Student: Which surface does this antibody Fv cover on its target, a fimbrial protein from Serratia?

Tutor: It lies across several strands and their neighbouring loops. The structures and binding changes we discuss all come from computation, not from experiments.

Student: The target sequence is: MTLPTVSDSQLSVMSWTAGRTAFQLSLQNCQGALKSAAAFFEAGPSVDSAGRLRNLSGTAKNVVLQLREGSGSYSPIVAGSPSQIANATYYTIPSTGIATLPYVVEYYAMGAATAGTVVSNVVYTLQYK

The starting heavy chain (HC) and light chain (LC) are: VH: DVQLQESGPSLVKPSQTLSLTCSVTGDSITSGDWSWIRKFPGNRLEYMGYVDLLGSPYYNPSLKSRISITRDTSKNQYYLDLNSVTTEDTATYYCANYGLSYWGQGTLVTVSA VL: DIVLTQSPATLSVTPGNSVSLSCRASQSVLKFVHWYQQKSHESPRLLIKYTDILESGIPSRFSGSGSGTDFTLSINSVETEDFGMYFCQQYVTENRTFGGGTKLEIK

Here is the predicted structure of the unmutated complex.
Amino acid sequence: MTLPTVSDSQLSVMSWTAGRTAFQLSLQNCQGALKSAAAFFEAGPSVDSAGRLRNLSGTAKNVVLQLREGSGSYSPIVAGSPSQIANATYYTIPSTGIATLPYVVEYYAMGAATAGTVVSNVVYTLQYK
Amino acid sequence: DVQLQESGPSLVKPSQTLSLTCSVTGDSITSGDWSWIRKFPGNRLEYMGYVDLLGSPYYNPSLKSRISITRDTSKNQYYLDLNSVTTEDTATYYCANYGLSYWGQGTLVTVSA
Amino acid sequence: DIVLTQSPATLSVTPGNSVSLSCRASQSVLKFVHWYQQKSHESPRLLIKYTDILESGIPSRFSGSGSGTDFTLSINSVETEDFGMYFCQQYVTENRTFGGGTKLEIK
Repeated sequence: MTLPTVSDSQLSVMSWTAGRTAFQLSLQNCQGALKSAAAFFEAGPSVDSAGRLRNLSGTAKNVVLQLREGSGSYSPIVAGSPSQIANATYYTIPSTGIATLPYVVEYYAMGAATAGTVVSNVVYTLQYK
Repeated sequence: DVQLQESGPSLVKPSQTLSLTCSVTGDSITSGDWSWIRKFPGNRLEYMGYVDLLGSPYYNPSLKSRISITRDTSKNQYYLDLNSVTTEDTATYYCANYGLSYWGQGTLVTVSA
Repeated sequence: DIVLTQSPATLSVTPGNSVSLSCRASQSVLKFVHWYQQKSHESPRLLIKYTDILESGIPSRFSGSGSGTDFTLSINSVETEDFGMYFCQQYVTENRTFGGGTKLEIK
């Protein structure tokens, strides 16, 4: 997915955010006993100690990506943290076994961000209720 | 449980700054993100922007040079300042949470000489 | 900006009948559409989240559907309390835009 271009002045101060963009995860072939699902965003090489996504192959400095819930609270998501088990919003899986899960991603300043590209990834698994 | 209430002047002269306060009860403003929306005569709604749980603002590009959204966590309030108003800024102004599930009652602000 | 076009502008209905309100986006918004009701002298009220998720406390006669650019709010067996303005809103980007509204009125 592609986030909007933002000015580095919008990210000139640590903890500032910009470019908030919604995305959805498409689920298929969900087994019949399961009622609802949420993503669990995993730790990994792309994820920093605060659960944000590092700029892996982009050129911009002092900028990472922050994940959020895509409905309800819209709260920040800490990738890799087990807090996601209790804090996630779970979405109904219809009898067809096909569902979409809404989330948000945004730029997050780690300091005065520099101009350049931001490219990252994250692994997710599904959690069910 | 969350309640929002707008306050401020109902009449503002052209070229002045429109300043509104939203008072939030039932939750801390540091627990979420908070929005300003306005409704023009003729039922057109415009999302003006938000301030996030850490104080970082977003502004609608159409207003970016004139708008400021700030907060005071000790008073549990957040604010709208809209500079250099014209009669086209006459609207009912609402505060709301980011998800737009809780809205204030709205306050009509008329911009007139 | 993503433009949302609501149609019809006004819809007259006899209570008890069902209606559908249309919202069309100028580009794909996936499923990131909310629906709001606003009655005279009241603040907007969130009805439907994320295309088809009913907000808590909203009667089950309201439902939503769609994806991409075409979205529908349906009201099954309209009640007199349902008359008022209805707005769609996209939130795929932070420049969250509203449709122009549909007025639902008694026939």

Numbering runs sequentially along each chain. What does LC T93->I do?

Tutor: This CDR-L3 threonine only grazes target R20. With isoleucine, predicted affinity increases, and the variant becomes the incumbent, the design that subsequent steps build on and are compared with. The contact stays marginal, so it doesn't explain the gain.

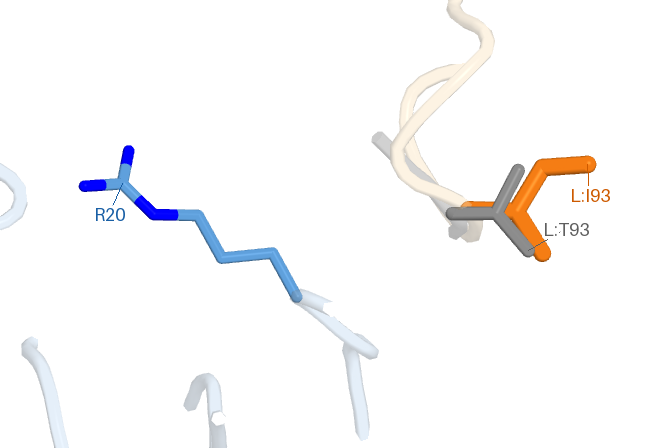
LC T93->I beside target R20, with the old side chain gray, the new one orange and the target blue. Dashes in these pictures mark polar contacts in a single prediction; some don't hold up in repeat predictions, and the text doesn't count them.

Student: And LC K31->N, in CDR-L1?

Tutor: The lysine brushes target Q24 and T100. The variant is predicted to bind much more weakly and is dropped. It has no reliable pose, and such faint original contacts offer little explanation.

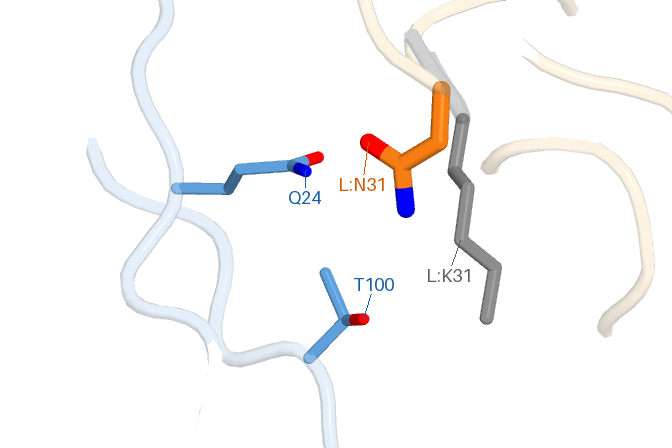
LC K31->N with target Q24 and T100.

Student: What about HC L53->E?

Tutor: This CDR-H2 leucine lightly touches target R68. Predicted affinity decreases, so leucine stays. Glutamate does form a salt bridge with R68, but HC D33 already pairs with that arginine, and a second acid may not repay the cost of shedding water.

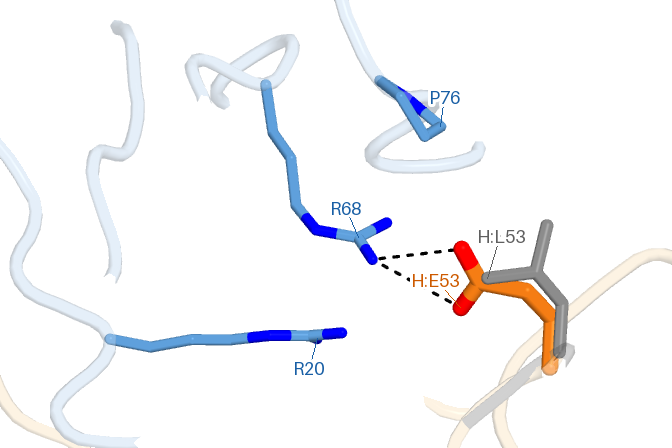
HC L53->E with target R20, R68 and P76.

Student: How does HC S56->I fare in the same loop?

Tutor: The serine rests against target W16 and hydrogen-bonds to the backbone of T17. The variant is expected to be a far weaker binder and is set aside. Isoleucine still meets W16, and HC L54 gains contact with target S15, but the T17 bond goes. So do the HC D33 salt bridge to R68 and a backbone bond between LC E94 and R20. A bulkier group without a hydroxyl probably shifts the whole fit.

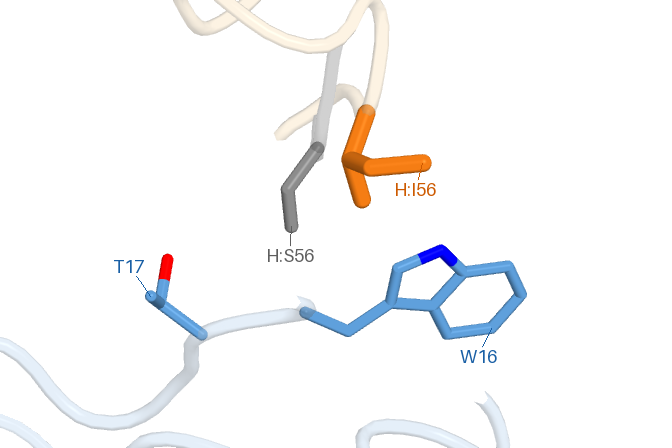
HC S56->I with target W16 and T17.

Student: Suppose we take LC K31->E?

Tutor: This reverses the charge of the lysine skimming target Q24 and T100. Predicted affinity decreases sharply, with no dependable pose, and lysine stays. Since neutral asparagine also fares badly, the positive charge or long side chain may matter.

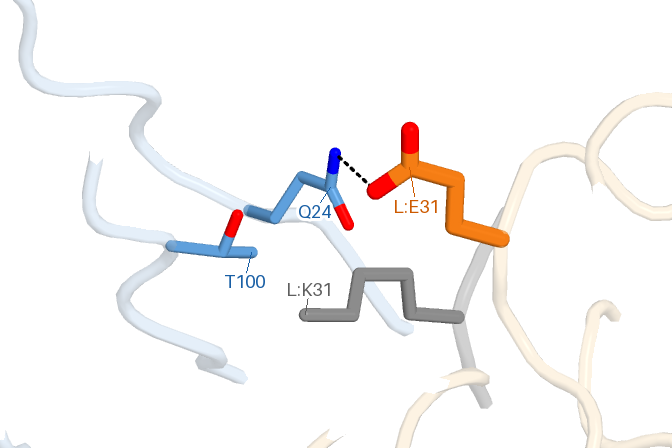
LC K31->E with target Q24 and T100.

Student: What happens with HC Y50->E?

Tutor: This CDR-H2 tyrosine lies against target R20 and hydrogen-bonds to it. The variant is predicted to bind more weakly and isn't kept. A salt bridge replaces those contacts, suggesting that R20, already paired with HC D33, gains more from an aromatic face than from another acid.

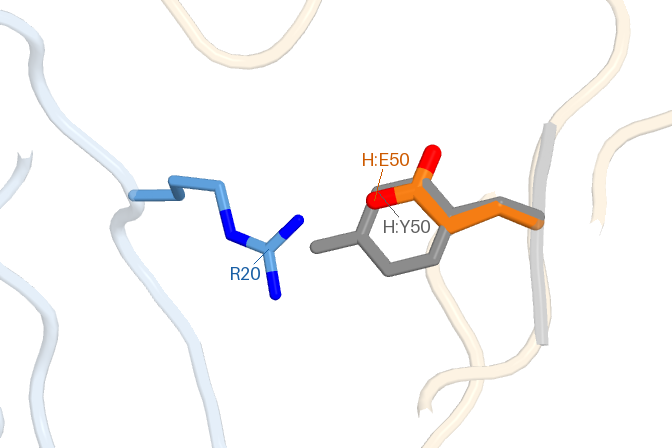
HC Y50->E with target R20.

Student: And LC Y91->F, in CDR-L3?

Tutor: The tyrosine presses on target Y74 and hydrogen-bonds to the backbone of G70. Phenylalanine brings a large decrease in predicted affinity and is discarded. No convincing pose emerges. Only the hydroxyl is removed, so its bond to G70 is probably an important anchor.

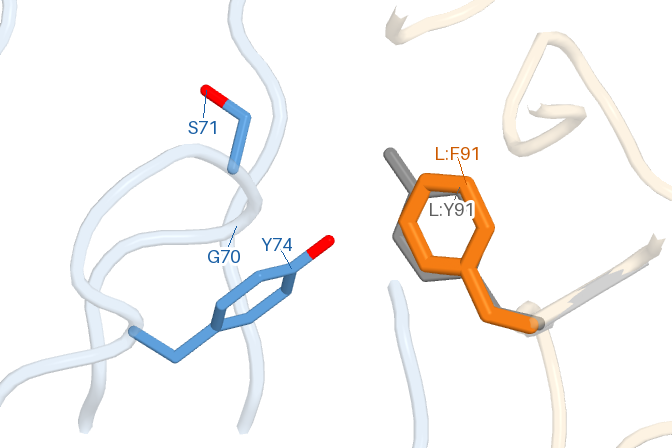
LC Y91->F laid onto the earlier design's pose, with target G70, S71 and Y74.

Student: What about HC Y50->F, LC F32->Y and LC Y50->R together?

Tutor: HC Y50 holds target R20, while LC F32 in CDR-L1 covers A22, F23, Q24 and P102. LC Y50 in CDR-L2 bonds to Q24 and T100 and leans on T100 and P102. This combination is expected to be a much weaker binder, so the incumbent stands. Its pose is uncertain. Three aromatic contacts change at once, and none can be singled out.

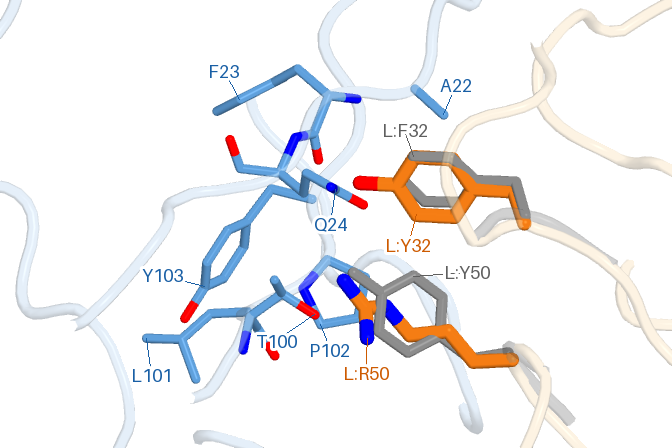
LC F32->Y and LC Y50->R laid onto the earlier design's pose, with target A22 to Q24 and T100 to Y103.

Student: How about LC Y91->T, LC V92->F and LC E94->Q?

Tutor: In CDR-L3, Y91 engages target G70 and Y74, and V92 pairs backbone to backbone with A22. E94 nestles against G19 and R20, bonding to their backbone. Predicted affinity decreases steeply, and none is kept. There is no trustworthy pose. Losing the LC Y91 hydroxyl could be enough, given the phenylalanine result, but the other substitutions may contribute.

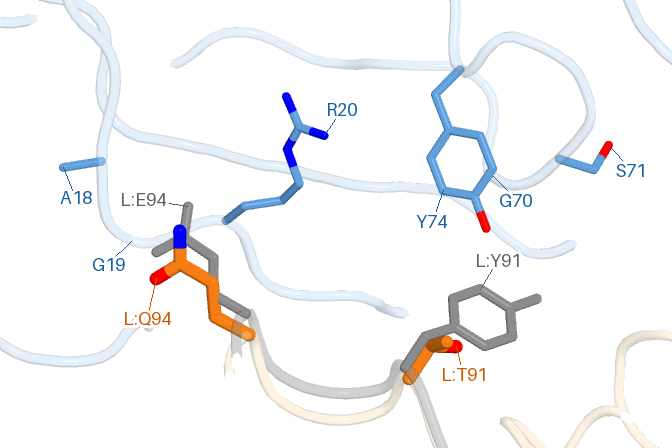
LC E94->Q and LC Y91->T with target A18, G19, R20, G70, S71 and Y74.

Student: What comes of HC G32->K, HC D52->N and LC R96->T?

Tutor: HC D52 in CDR-H2 hydrogen-bonds to target T17, while HC G32 in CDR-H1 and LC R96 in CDR-L3 make no lasting target contact. The variant is predicted to bind more tightly, and all three enter the incumbent. Asparagine keeps the T17 bond, which apparently needs no charge, and the other two still make no consistent contact. That leaves the gain unexplained, with no single substitution to credit.

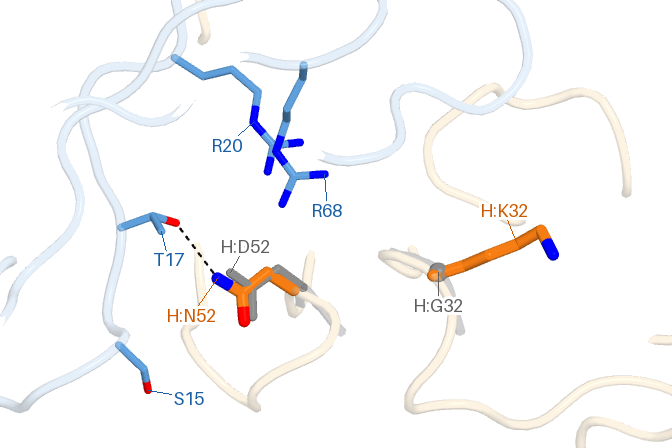
HC D52->N and HC G32->K with target S15, T17, R20 and R68.

Student: And HC Y98->F with LC F32->Y and LC V92->L?

Tutor: HC Y98 in CDR-H3 sits against target R20 and Y74. LC F32 covers A22 to Q24 and P102, and LC V92 bonds to the A22 backbone. A large decrease in predicted affinity leaves the incumbent unchanged. HC F98 keeps its packing, LC L92 adds packing on A22, and LC Y32 bonds to the backbone of F23 and Y103. However, position 32 loses Q24, and LC H34 loses its hydrogen bond to target Y74. The larger side chains may displace the light chain, though their effects can't be separated.

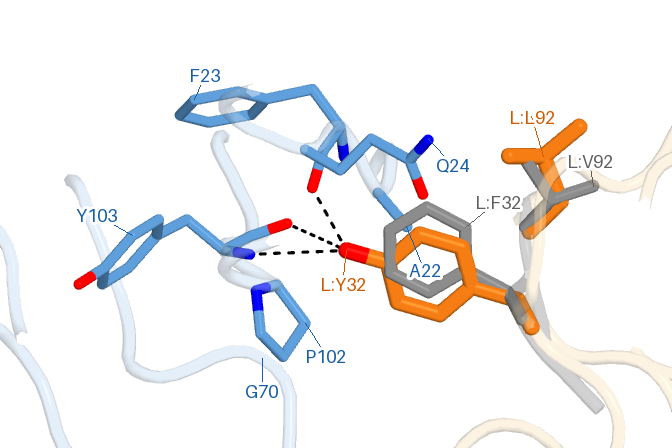
LC F32->Y and LC V92->L with target A22, F23, Q24, G70, P102 and Y103.

Student: What about HC L53->E, HC Y98->F and LC Y50->W?

Tutor: HC L53 grazes target R68 and P76, HC Y98 meets R20 and Y74, and LC Y50 engages Q24, T100 and P102. The variant is predicted to bind far more weakly and is rejected. HC E53 again pairs with R68, and HC F98 keeps its neighbours. Tryptophan touches A22, G70 and P102 and bonds to the G70 backbone, but gives up the bonds to Q24 and T100. That may add to the penalty HC E53 shows alone.

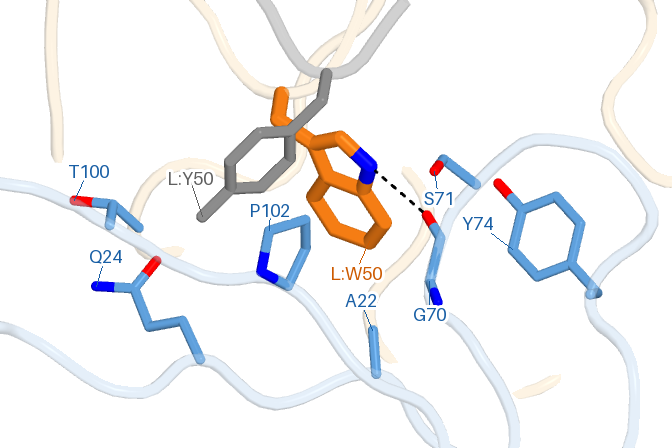
LC Y50->W with target A22, Q24, G70, S71, Y74, T100 and P102.

Student: What does LC E94->K do?

Tutor: The glutamate lies along target G19 and R20, bonding to their backbone. With lysine, the design is expected to be a much weaker binder, so glutamate stays. No credible pose appears. Lysine's side chain cannot accept hydrogen bonds and puts positive charge near R20, either of which could hurt.

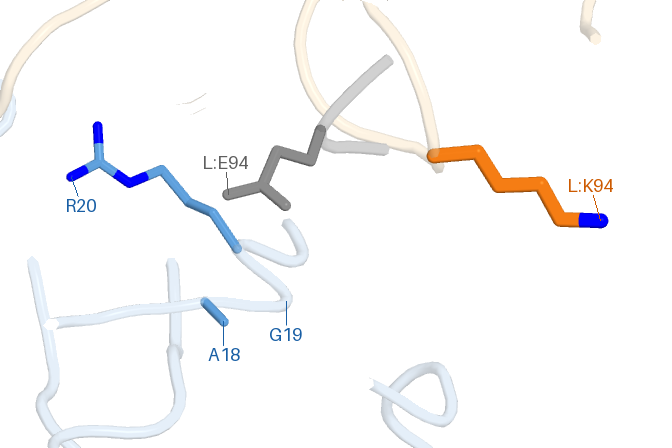
LC E94->K laid onto the earlier design's pose, with target A18, G19 and R20.

Student: And HC L54->N?

Tutor: This CDR-H2 leucine contacts target S15 and Y108. Predicted affinity increases, and the substitution joins the incumbent. Asparagine gives up Y108 but stays against S15 and hydrogen-bonds to its backbone, while HC L53 settles onto P76. A small amide probably suits this exposed stretch of backbone better than a hydrocarbon does.

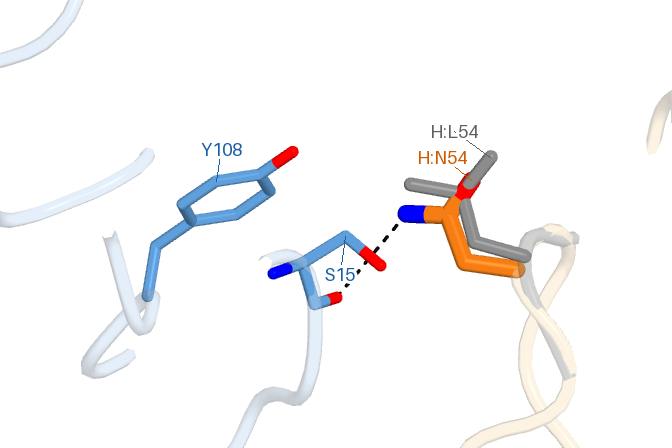
HC L54->N with target S15 and Y108.

Student: Which design is best overall?

Tutor: The one carrying HC G32->K, D52->N and L54->N with LC T93->I and R96->T. It has a confidently modelled interface and is predicted to bind much more tightly than the start.

Its sequences are: VH: DVQLQESGPSLVKPSQTLSLTCSVTGDSITSKDWSWIRKFPGNRLEYMGYVNLNGSPYYNPSLKSRISITRDTSKNQYYLDLNSVTTEDTATYYCANYGLSYWGQGTLVTVSA VL: DIVLTQSPATLSVTPGNSVSLSCRASQSVLKFVHWYQQKSHESPRLLIKYTDILESGIPSRFSGSGSGTDFTLSINSVETEDFGMYFCQQYVIENTTFGGGTKLEIK

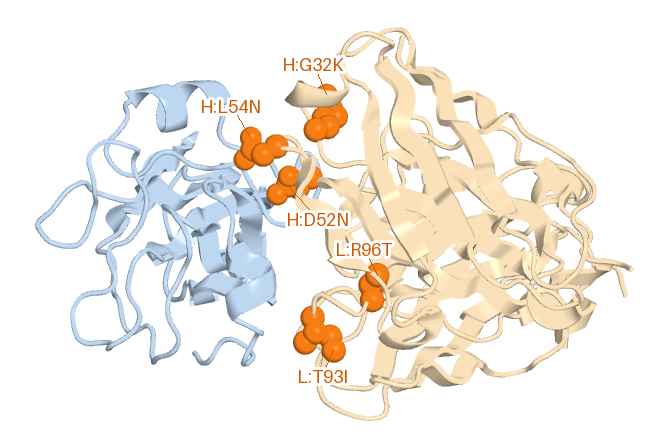
The final complex, with the target pale blue, the binder pale orange and side chains that differ from the start as orange spheres.

Student: So what does this target want from a binder?

Tutor: The predictions favor surrounding target R20 with an acid at HC 33, which also reaches R68, tyrosines at HC 50 and 98, and glutamate at LC 94 for the backbone. Along target S15 to T17, they favor small polar side chains: HC N52, N54 and S56. Target G70 and Y74 suit LC Y91 with its hydroxyl, supported by LC H34. The patch of A22, Q24, T100 and P102 suits LC F32 and Y50, though these are only varied in combinations. LC K31 and I93 are preferred despite their slight contacts.

The predictions argue against trading HC Y50 or L53 for extra salt bridges, putting a bulky hydrophobic group at HC 56, replacing LC K31 with asparagine or glutamate, or placing positive charge at LC 94.